Substitutions in a nanobody designed against a Brevibacteriaceae single-stranded DNA-binding protein

The starting design was a 119-residue nanobody (VHH), modelled lying across the strands and an adjoining loop of its target, a single-stranded DNA-binding protein from Brevibacteriaceae. All structures and binding effects described here were computed and would need confirmation by experiment.

Target sequence: MSLPVLDITGNLTNNPDLRFSPSGTAIANVHIAANDSRRNQSGEWETVRSLFLGATAFNENAETLGNASKGQRVRLIGRLQTEEWEDKQTGEKRSAIKLLVDFVSVYPPRQQGGAPQQHAGVQQGGWGDPNGAEPPF

Starting design: QVQLVESGGGLVQPGGSLRLSCAASGSSFFPLETGWYRQAPGEQRESVASMVDSEYASYADSVKGRFTISRDNAKNTVALQMNSLKPEDTAVYYCHALGFQGDHWLDYWGQGTQVTVSS

Predicted starting complex, target first:
Amino acid sequence: MSLPVLDITGNLTNNPDLRFSPSGTAIANVHIAANDSRRNQSGEWETVRSLFLGATAFNENAETLGNASKGQRVRLIGRLQTEEWEDKQTGEKRSAIKLLVDFVSVYPPRQQGGAPQQHAGVQQGGWGDPNGAEPPF
Amino acid sequence: QVQLVESGGGLVQPGGSLRLSCAASGSSFFPLETGWYRQAPGEQRESVASMVDSEYASYADSVKGRFTISRDNAKNTVALQMNSLKPEDTAVYYCHALGFQGDHWLDYWGQGTQVTVSS
């Protein structure tokens, strides 16, 4: 019996937070955004709906993600879990769905076609969050 | 605040067994890695066994085949089963948990429990 599997392709909304534990295990935490977009009547791309998700990777997958930057396109396959906790300052119960990464692929930066230079976090084209999404931090 | 509390240490004869347990108390906490470490007098603390995501265990070479780390997520506990104990296993054993919540790393150590293997 296992948790649900998710295969998601999207863009990192933050630079990965990579740490090595005292045992030497690499652990990386990221947030990913996936958008469902379509052309509107003016021929422009518009986002119809979005998913924002936190993800954690271990070992080789963590190091692979740790070499990526905000805005880079990635594919993550893993298992979904619910994390629950209590906010220390307010006492409110909080929960979030989080992806435990089993597979990571970092797509190459887009090569041309007039794209701006893609370094840390810059997005181009139909990916990214043009409407109403939370900041990537 | 999360506190880790170890139990199960004590004095045992060579060849014997002990089971250490580590319980987390306080706020809800779901660690990304849990582990056991030990420190003998005059030596540096060393990793003994660790487990990521309750699935992937790693062991120091000196304890492979003799020690087993396990986790009970329902009880929020981590255990170390120590078999075929040797005098060289004498040390203070520490539980460690590492988590990441609200974009912050959470790093907790227990107070330690003494294990002594002697005739």

Numbering is sequential along each chain rather than by an antibody scheme, and residues belong to the binder unless assigned to the target.

In CDR1, Phe30 lay against target Glu83 and Glu84, Leu32 covered target Ile27, Thr56 and Phe58, and Glu33 hydrogen-bonded to target Ser21, Ser23 and Thr25. In CDR2, Val52 and Asp53 met target Phe58, while Asp53 and Glu55 formed salt bridges with target Arg79. CDR3 placed His96 and Leu98 at target Pro22 and Ser21, Phe100 and Trp105 around target Asp17, Gln101 at target Glu83 and Trp85, and Asp107 at target Arg19. Framework residues Tyr37, Ser47 and Trp109 lined the target's Pro22–Ser23 loop.

1. Put simply, D107K with Y108I was predicted to make the binder stick far less tightly than the starting design. Asp107 in CDR3 had formed a salt bridge with target Arg19, whereas Tyr108 had no consistent target contact. The mutant could not be placed reliably on the target. Setting a lysine opposite an arginine probably replaced attraction with repulsion, although the substitutions were not tested separately.

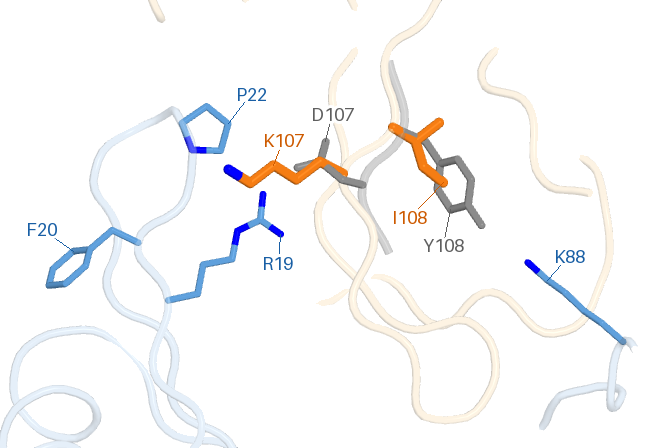
D107K and Y108I laid onto the earlier design's pose near target Arg19, Phe20, Pro22 and Lys88, with old side chains gray, new ones orange and target residues blue. Here and below, any dashes link polar atoms that lie close in one sampled model; some don't hold up in repeat predictions, and the text doesn't count them.

2. Against the target, the S28L and Q101R mutant was predicted to perform better than the starting design. Ser28 in CDR1 had only grazed target Glu84 and Trp85, and the larger leucine rested against both. In CDR3, Arg101 kept the contact with target Trp85 but lacked the glutamine's hydrogen bond to target Glu83. Added nonpolar contact or a positive charge near this acidic strand could have helped. Both substitutions were carried forward.

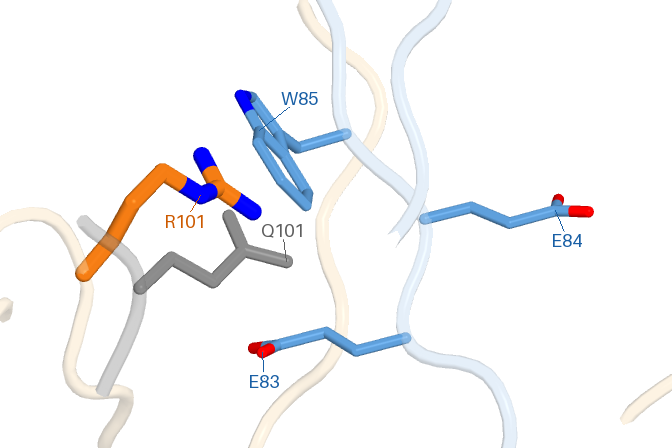
Q101R with target Glu83, Glu84 and Trp85.

3. Benchmarked against the best design so far, the W105Y mutant ranked far lower for predicted binding. Trp105 in CDR3 had hydrogen-bonded to target Asp17 and spread over target Asp17, Arg19 and Ile27. With tyrosine, no dependable binding arrangement emerged. The smaller ring presumably could not reproduce the indole's combination of a broad surface and a well-placed hydrogen-bond donor.

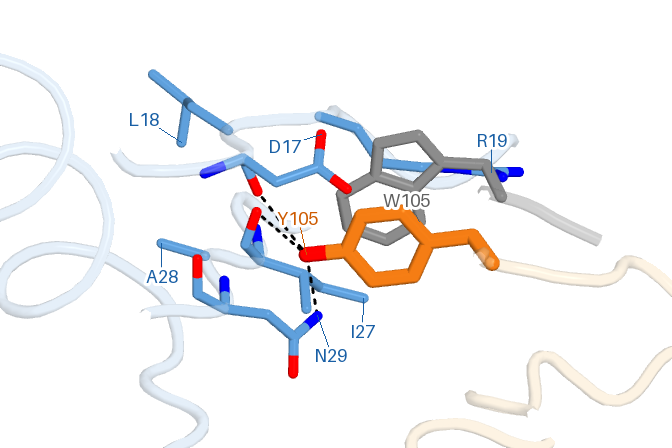
W105Y with target Asp17, Arg19, Ile27 and Asn29.

4. S50L with R101A made the binder stick far less tightly in the prediction. Ser50 in CDR2 had lightly brushed target Ser23 and Thr25, and Arg101 had leaned on target Trp85. The mutant's position on the target was left uncertain. Leucine may have crowded a polar site, alanine may have been too short to reach the tryptophan, or both.

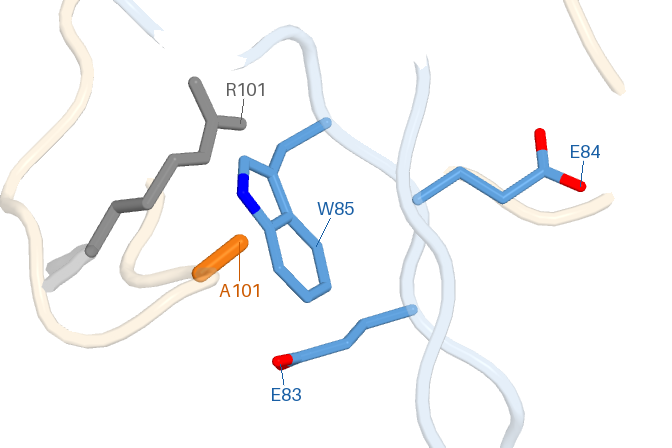
R101A with target Glu83, Glu84 and Trp85.

5. The F100Y mutant was computed to perform better against the target than the best design so far. The CDR3 ring stayed against target Asp17 and Asn29, and its new hydroxyl hydrogen-bonded to that aspartate. Phe30 also recovered a contact with target Glu84 that had been lost in mutant 2. The gain probably came from giving the carboxylate another donor without sacrificing ring contact. F100Y was retained.

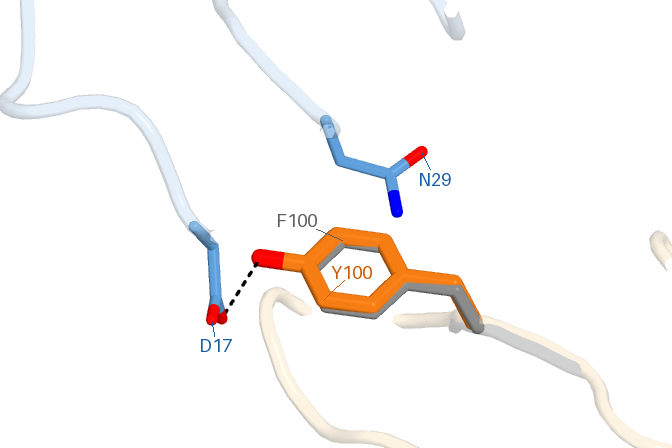
F100Y with target Asp17 and Asn29.

6. Compared with the best design so far, the D53L and D103S mutant ranked about equally for predicted binding. Position 53 in CDR2 exchanged its salt bridge with target Arg79 for nonpolar contact with target Phe58 and Leu100, perhaps an even trade. In CDR3, the hydrogen bond from Asp103 to target His31 disappeared, and serine only skimmed target Asp17. Neither substitution was kept.

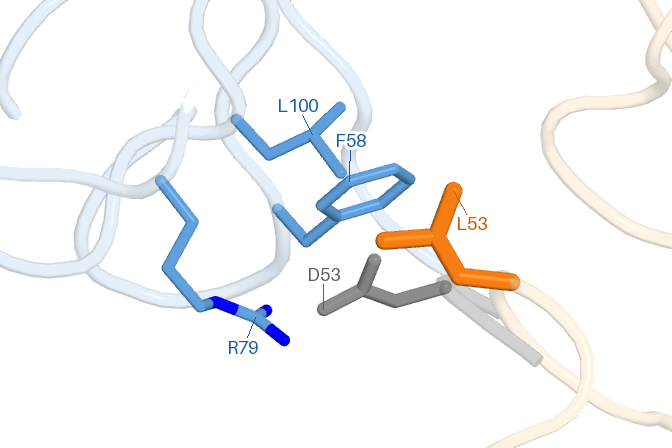
D53L with target Phe58, Arg79 and Leu100.

7. Put simply, D103S alone was predicted to leave the binder sticking much as before. The hydrogen bond to target His31 again gave way to a marginal contact with target Asp17, while Phe30 exchanged target Glu84 for target Gln81. That hydrogen bond therefore seemed dispensable, and by comparison with mutant 6, D53L also appeared roughly neutral. Asp103 remained.

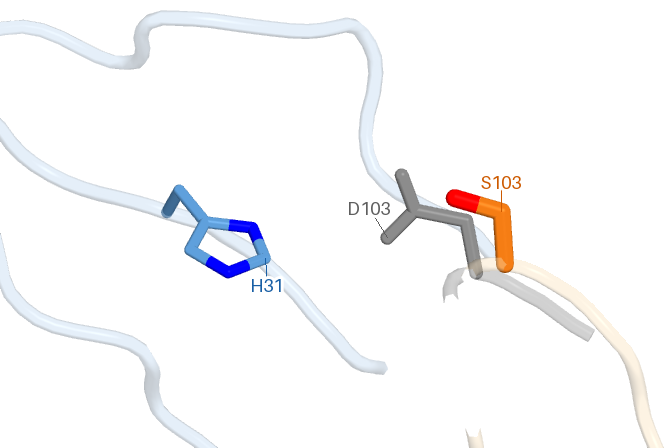
D103S with target His31.

8. Against the target, the L32M and D53R mutant performed worse in the model than the best design so far. Met32 in CDR1 preserved the leucine's contacts with target Ile27, Thr56 and Phe58 and added target Asn29. Arg53 met target Phe58 and formed a salt bridge with target Asp102, but brought positive charge close to target Arg79, the former partner of Asp53. This repulsion may have outweighed the new contacts, though a cost from methionine could not be excluded.

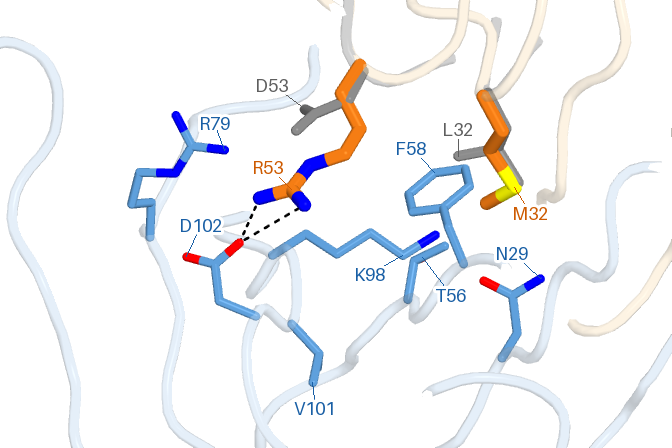
L32M and D53R with target Asn29, Thr56, Phe58, Arg79 and Asp102.

9. Benchmarked against the best design so far, the L98M mutant ranked about level for computed binding. Leu98 in CDR3 had contacted target Ser21, and the longer methionine also reached target Arg19, Phe20 and Ile27. However, the binder shifted, bringing Phe30 and Pro31 onto target Gln81 and taking Leu32 off target Thr56 and Phe58. Gains and losses apparently cancelled, and the substitution was not kept.

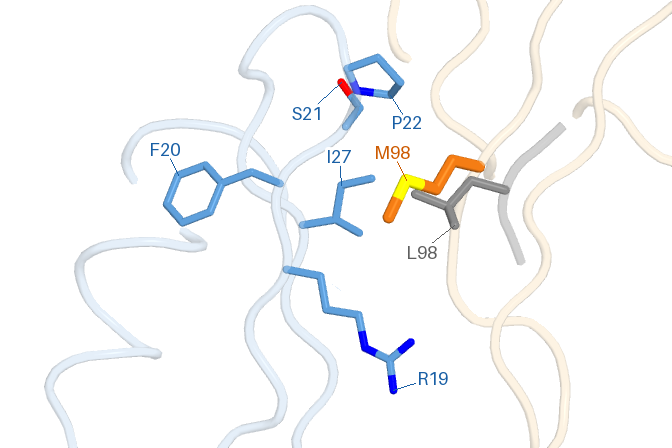
L98M with target Arg19, Phe20, Ser21 and Ile27.

10. G26V with S27N was predicted to make the binder stick less tightly. Position 26 in CDR1 made no sustained target contact as either residue, and Asn27 lacked the serine's faint contact with target Glu86. Phe30 also parted from target Glu84. These small changes did not clearly explain the result, although replacing glycine with a branched residue may have restricted the loop's backbone.

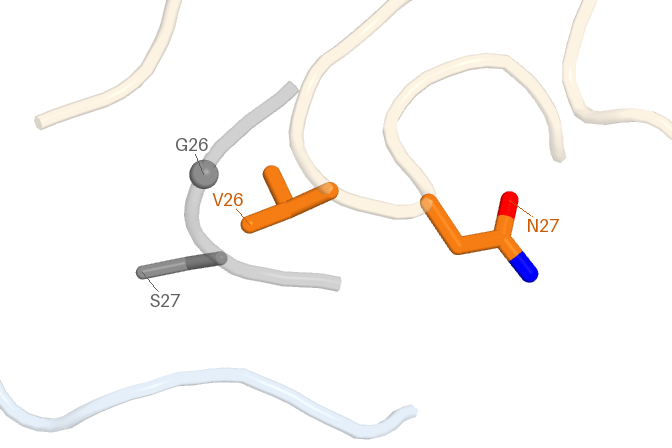
G26V and S27N, with the old binder laid onto the new pose and no target residue near enough to draw.

11. The D103G and W105Y mutant was predicted to perform worse against the target than the best design so far. Gly103 gave up the hydrogen bond to target His31. Tyr105 lay against target Asp17 and Arg19, hydrogen-bonding to target Asn29 and to the backbone of target Asp17 and Ile27, but lacked the tryptophan's packing with that isoleucine. Given mutants 3 and 7, W105Y was the likelier cause, suggesting that new hydrogen bonds did not make up for the larger ring.

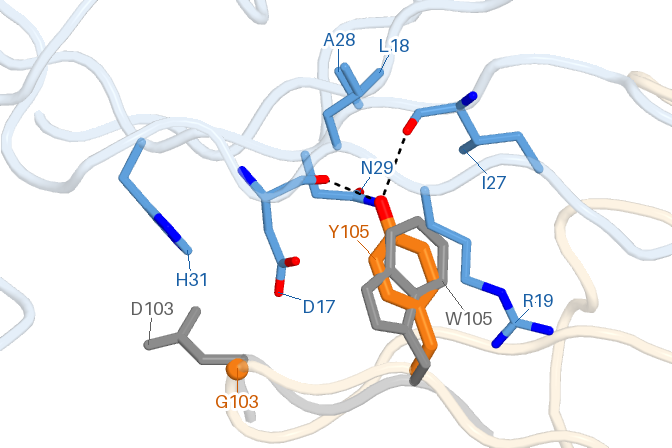
D103G and W105Y with target Asp17, Arg19, Ile27, Asn29 and His31.

12. Set against the best design so far, the Y100F and D103Q mutant ranked lower for predicted binding. Phe100 still touched target Asp17 and Asn29 but had no hydroxyl to offer the aspartate. Gln103 lost the bond to target His31 and scarcely reached target Asp17. The result agreed with the benefit of tyrosine in mutant 5, although the glutamine's own effect was not isolated.

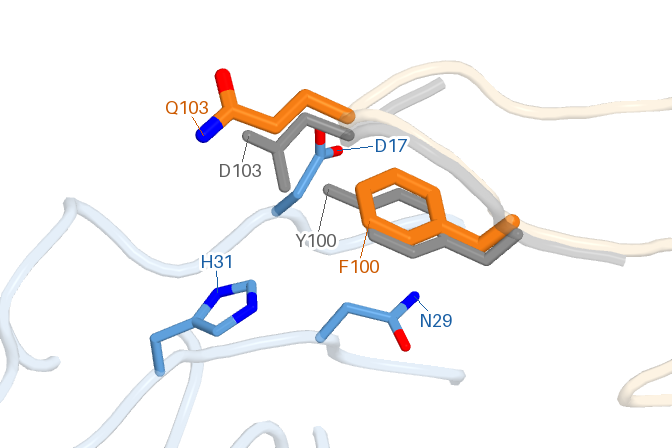
Y100F and D103Q with target Asp17, Asn29 and His31.

13. Put simply, S27T with Y56K was predicted to make the binder stick more tightly. Thr27 settled against target Glu86, which serine had hardly reached. Neighbouring Leu28 gained hydrogen bonding to the same residue, including a backbone-to-backbone link, while Phe30 left target Glu84. Position 56 in CDR2 had no persistent target contact before or after. Threonine favors an extended backbone and may have aligned CDR1 with the target strand, but an indirect contribution from lysine remained possible. Both substitutions were carried forward.

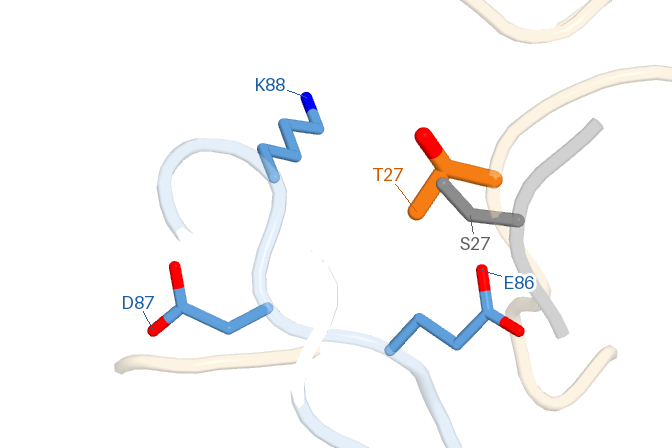
S27T with target Glu86, Asp87 and Lys88.

14. Against the target, the T27D mutant was computed to perform worse than the best design so far. Where threonine had rested on target Glu86, aspartate placed a negative charge near that residue's carboxylate. Repulsion was the simplest explanation, and a new contact between Phe30 and target Gln81 apparently did not compensate.

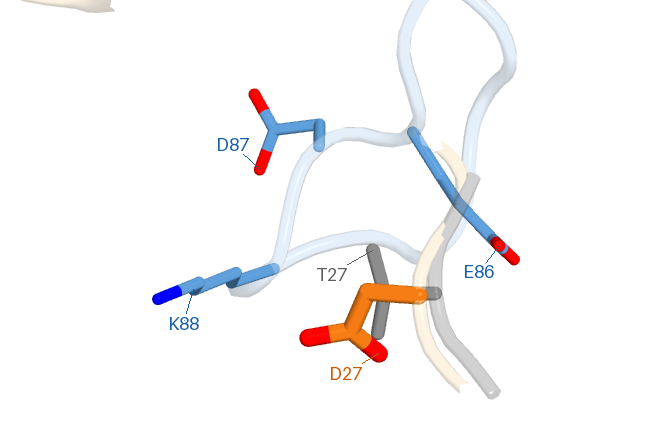
T27D with target Glu86, Asp87 and Lys88.

15. Benchmarked against the best design so far, the V52L and Y108K mutant ranked far lower for predicted binding. Leu52 in CDR2 touched target Phe58 as valine had, and position 108 still made no lasting target contact. Elsewhere, Arg101 gained contact with target Glu83, but Leu28 lost target Glu84 and Trp85 and its backbone pairing with target Glu86. The cost thus seemed indirect and could not be assigned to either substitution.

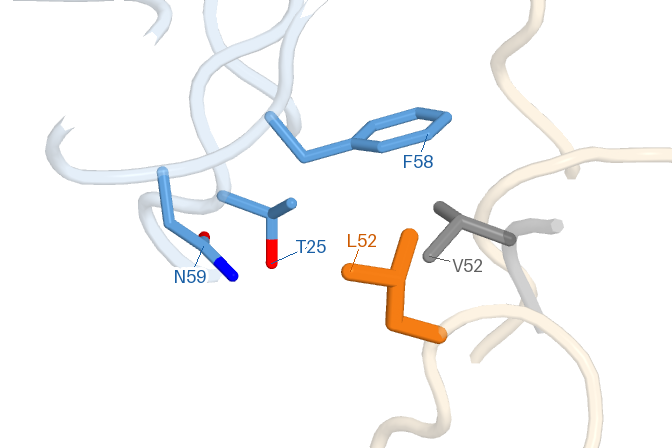
V52L with target Thr25, Phe58 and Asn59.

16. L32V made the modelled binder stick far less tightly. Leucine had reached target Thr56 and Phe58, whereas the shorter valine met only target Ile27. Leu28 also lost its contact with target Trp85 and its hydrogen bonding to target Glu86. The leucine's reach onto this largely nonpolar patch probably helped to hold the rest of CDR1 in place.

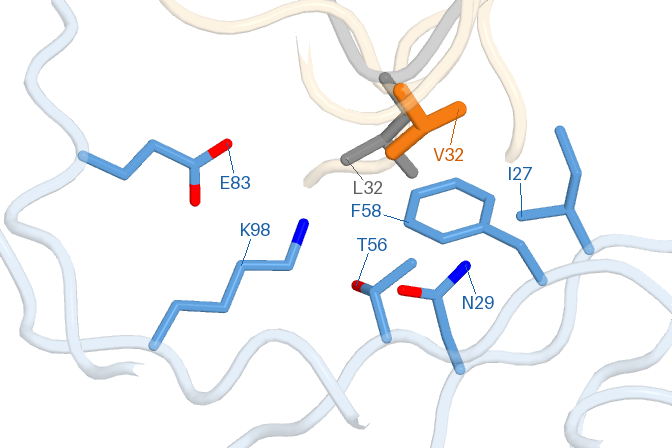
L32V with target Ile27, Thr56 and Phe58.

17. The H96V mutant was predicted to perform far worse against the target than the best design so far. His96, at the base of CDR3, had lain against target Pro22, and valine made no stable target contact. The binder shifted, with Phe30 and Pro31 meeting target Leu100 as Thr27 and Leu28 lost contacts along target Glu84 to Glu86. A flat ring against the proline may therefore have helped to orient the whole nanobody.

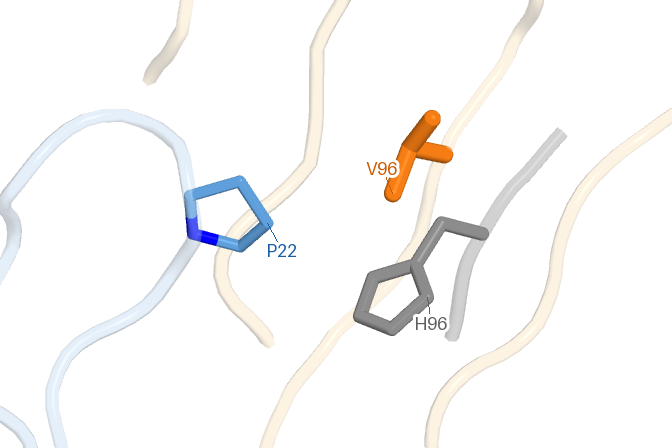
H96V with target Pro22.

18. Relative to the best design so far, the F29Y and V52L mutant ranked lower for computed binding. Tyr29 in CDR1 made fuller contact with target Trp85 than phenylalanine had, and Leu52 added target Thr25 to its contact with target Phe58. Yet Leu28 again lost target Glu84 and Trp85 and its backbone pairing with target Glu86. Both V52L mutants shared these losses, suggesting that extra bulk there disturbed the fit, although V52L was never tested alone.

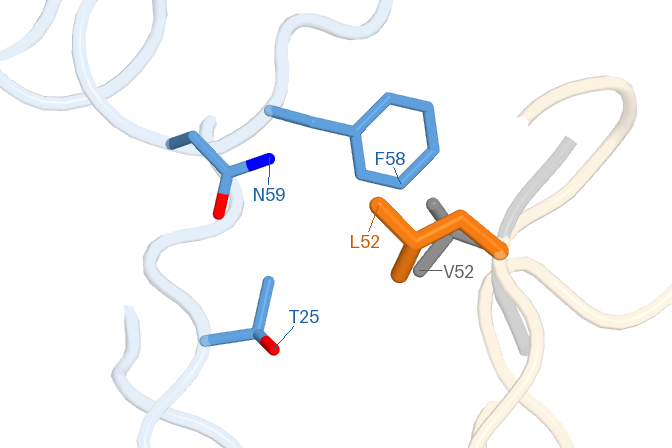
V52L with target Thr25, Phe58 and Asn59.

The best design overall was mutant 13, which carried S27T, S28L, Y56K, F100Y and Q101R. It ranked far above the starting design for predicted binding, and its interface, which included a salt bridge from Arg101 to target Glu83, was modelled with confidence.

Final design: QVQLVESGGGLVQPGGSLRLSCAASGTLFFPLETGWYRQAPGEQRESVASMVDSEKASYADSVKGRFTISRDNAKNTVALQMNSLKPEDTAVYYCHALGYRGDHWLDYWGQGTQVTVSS

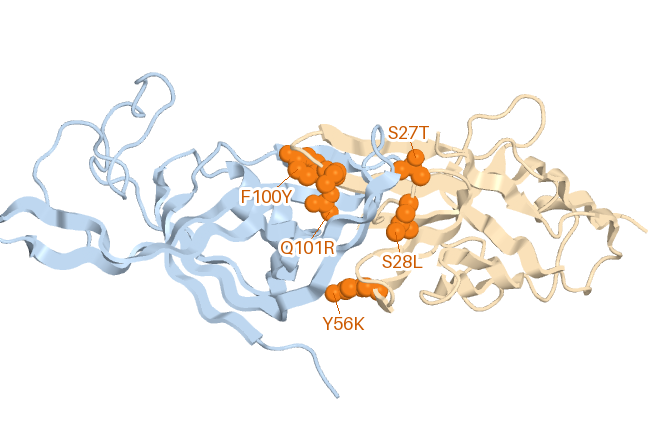
The whole final complex, with the target pale blue, the binder pale orange and side chains that differ from the start shown as orange spheres.

The predictions favored a binder that engaged several parts of this target together. Along target Glu83 to Glu86, they favored uncharged Thr27, nonpolar Leu28 with its backbone paired to the strand, and basic Arg101, although each arrived alongside another substitution. Around target Asp17, they favored aromatic hydrogen-bond donors, Tyr100 and Trp105. Leu32 and Val52 suited the patch at target Phe58, His96 suited target Pro22, and acidic Asp107 complemented target Arg19. Glu33 and the framework contacts around target Ser21 to Thr25 persisted but were never varied, while D53L, L98M and D103S were tolerated without benefit.

The predictions disfavored an acid beside target Glu86, smaller side chains at positions 32, 96 and 105, and, on the evidence of paired substitutions, positive charges facing target Arg19 or Arg79 and extra bulk at position 52. New local contacts brought no predicted gain when Leu28 or Leu32 was dislodged in the process.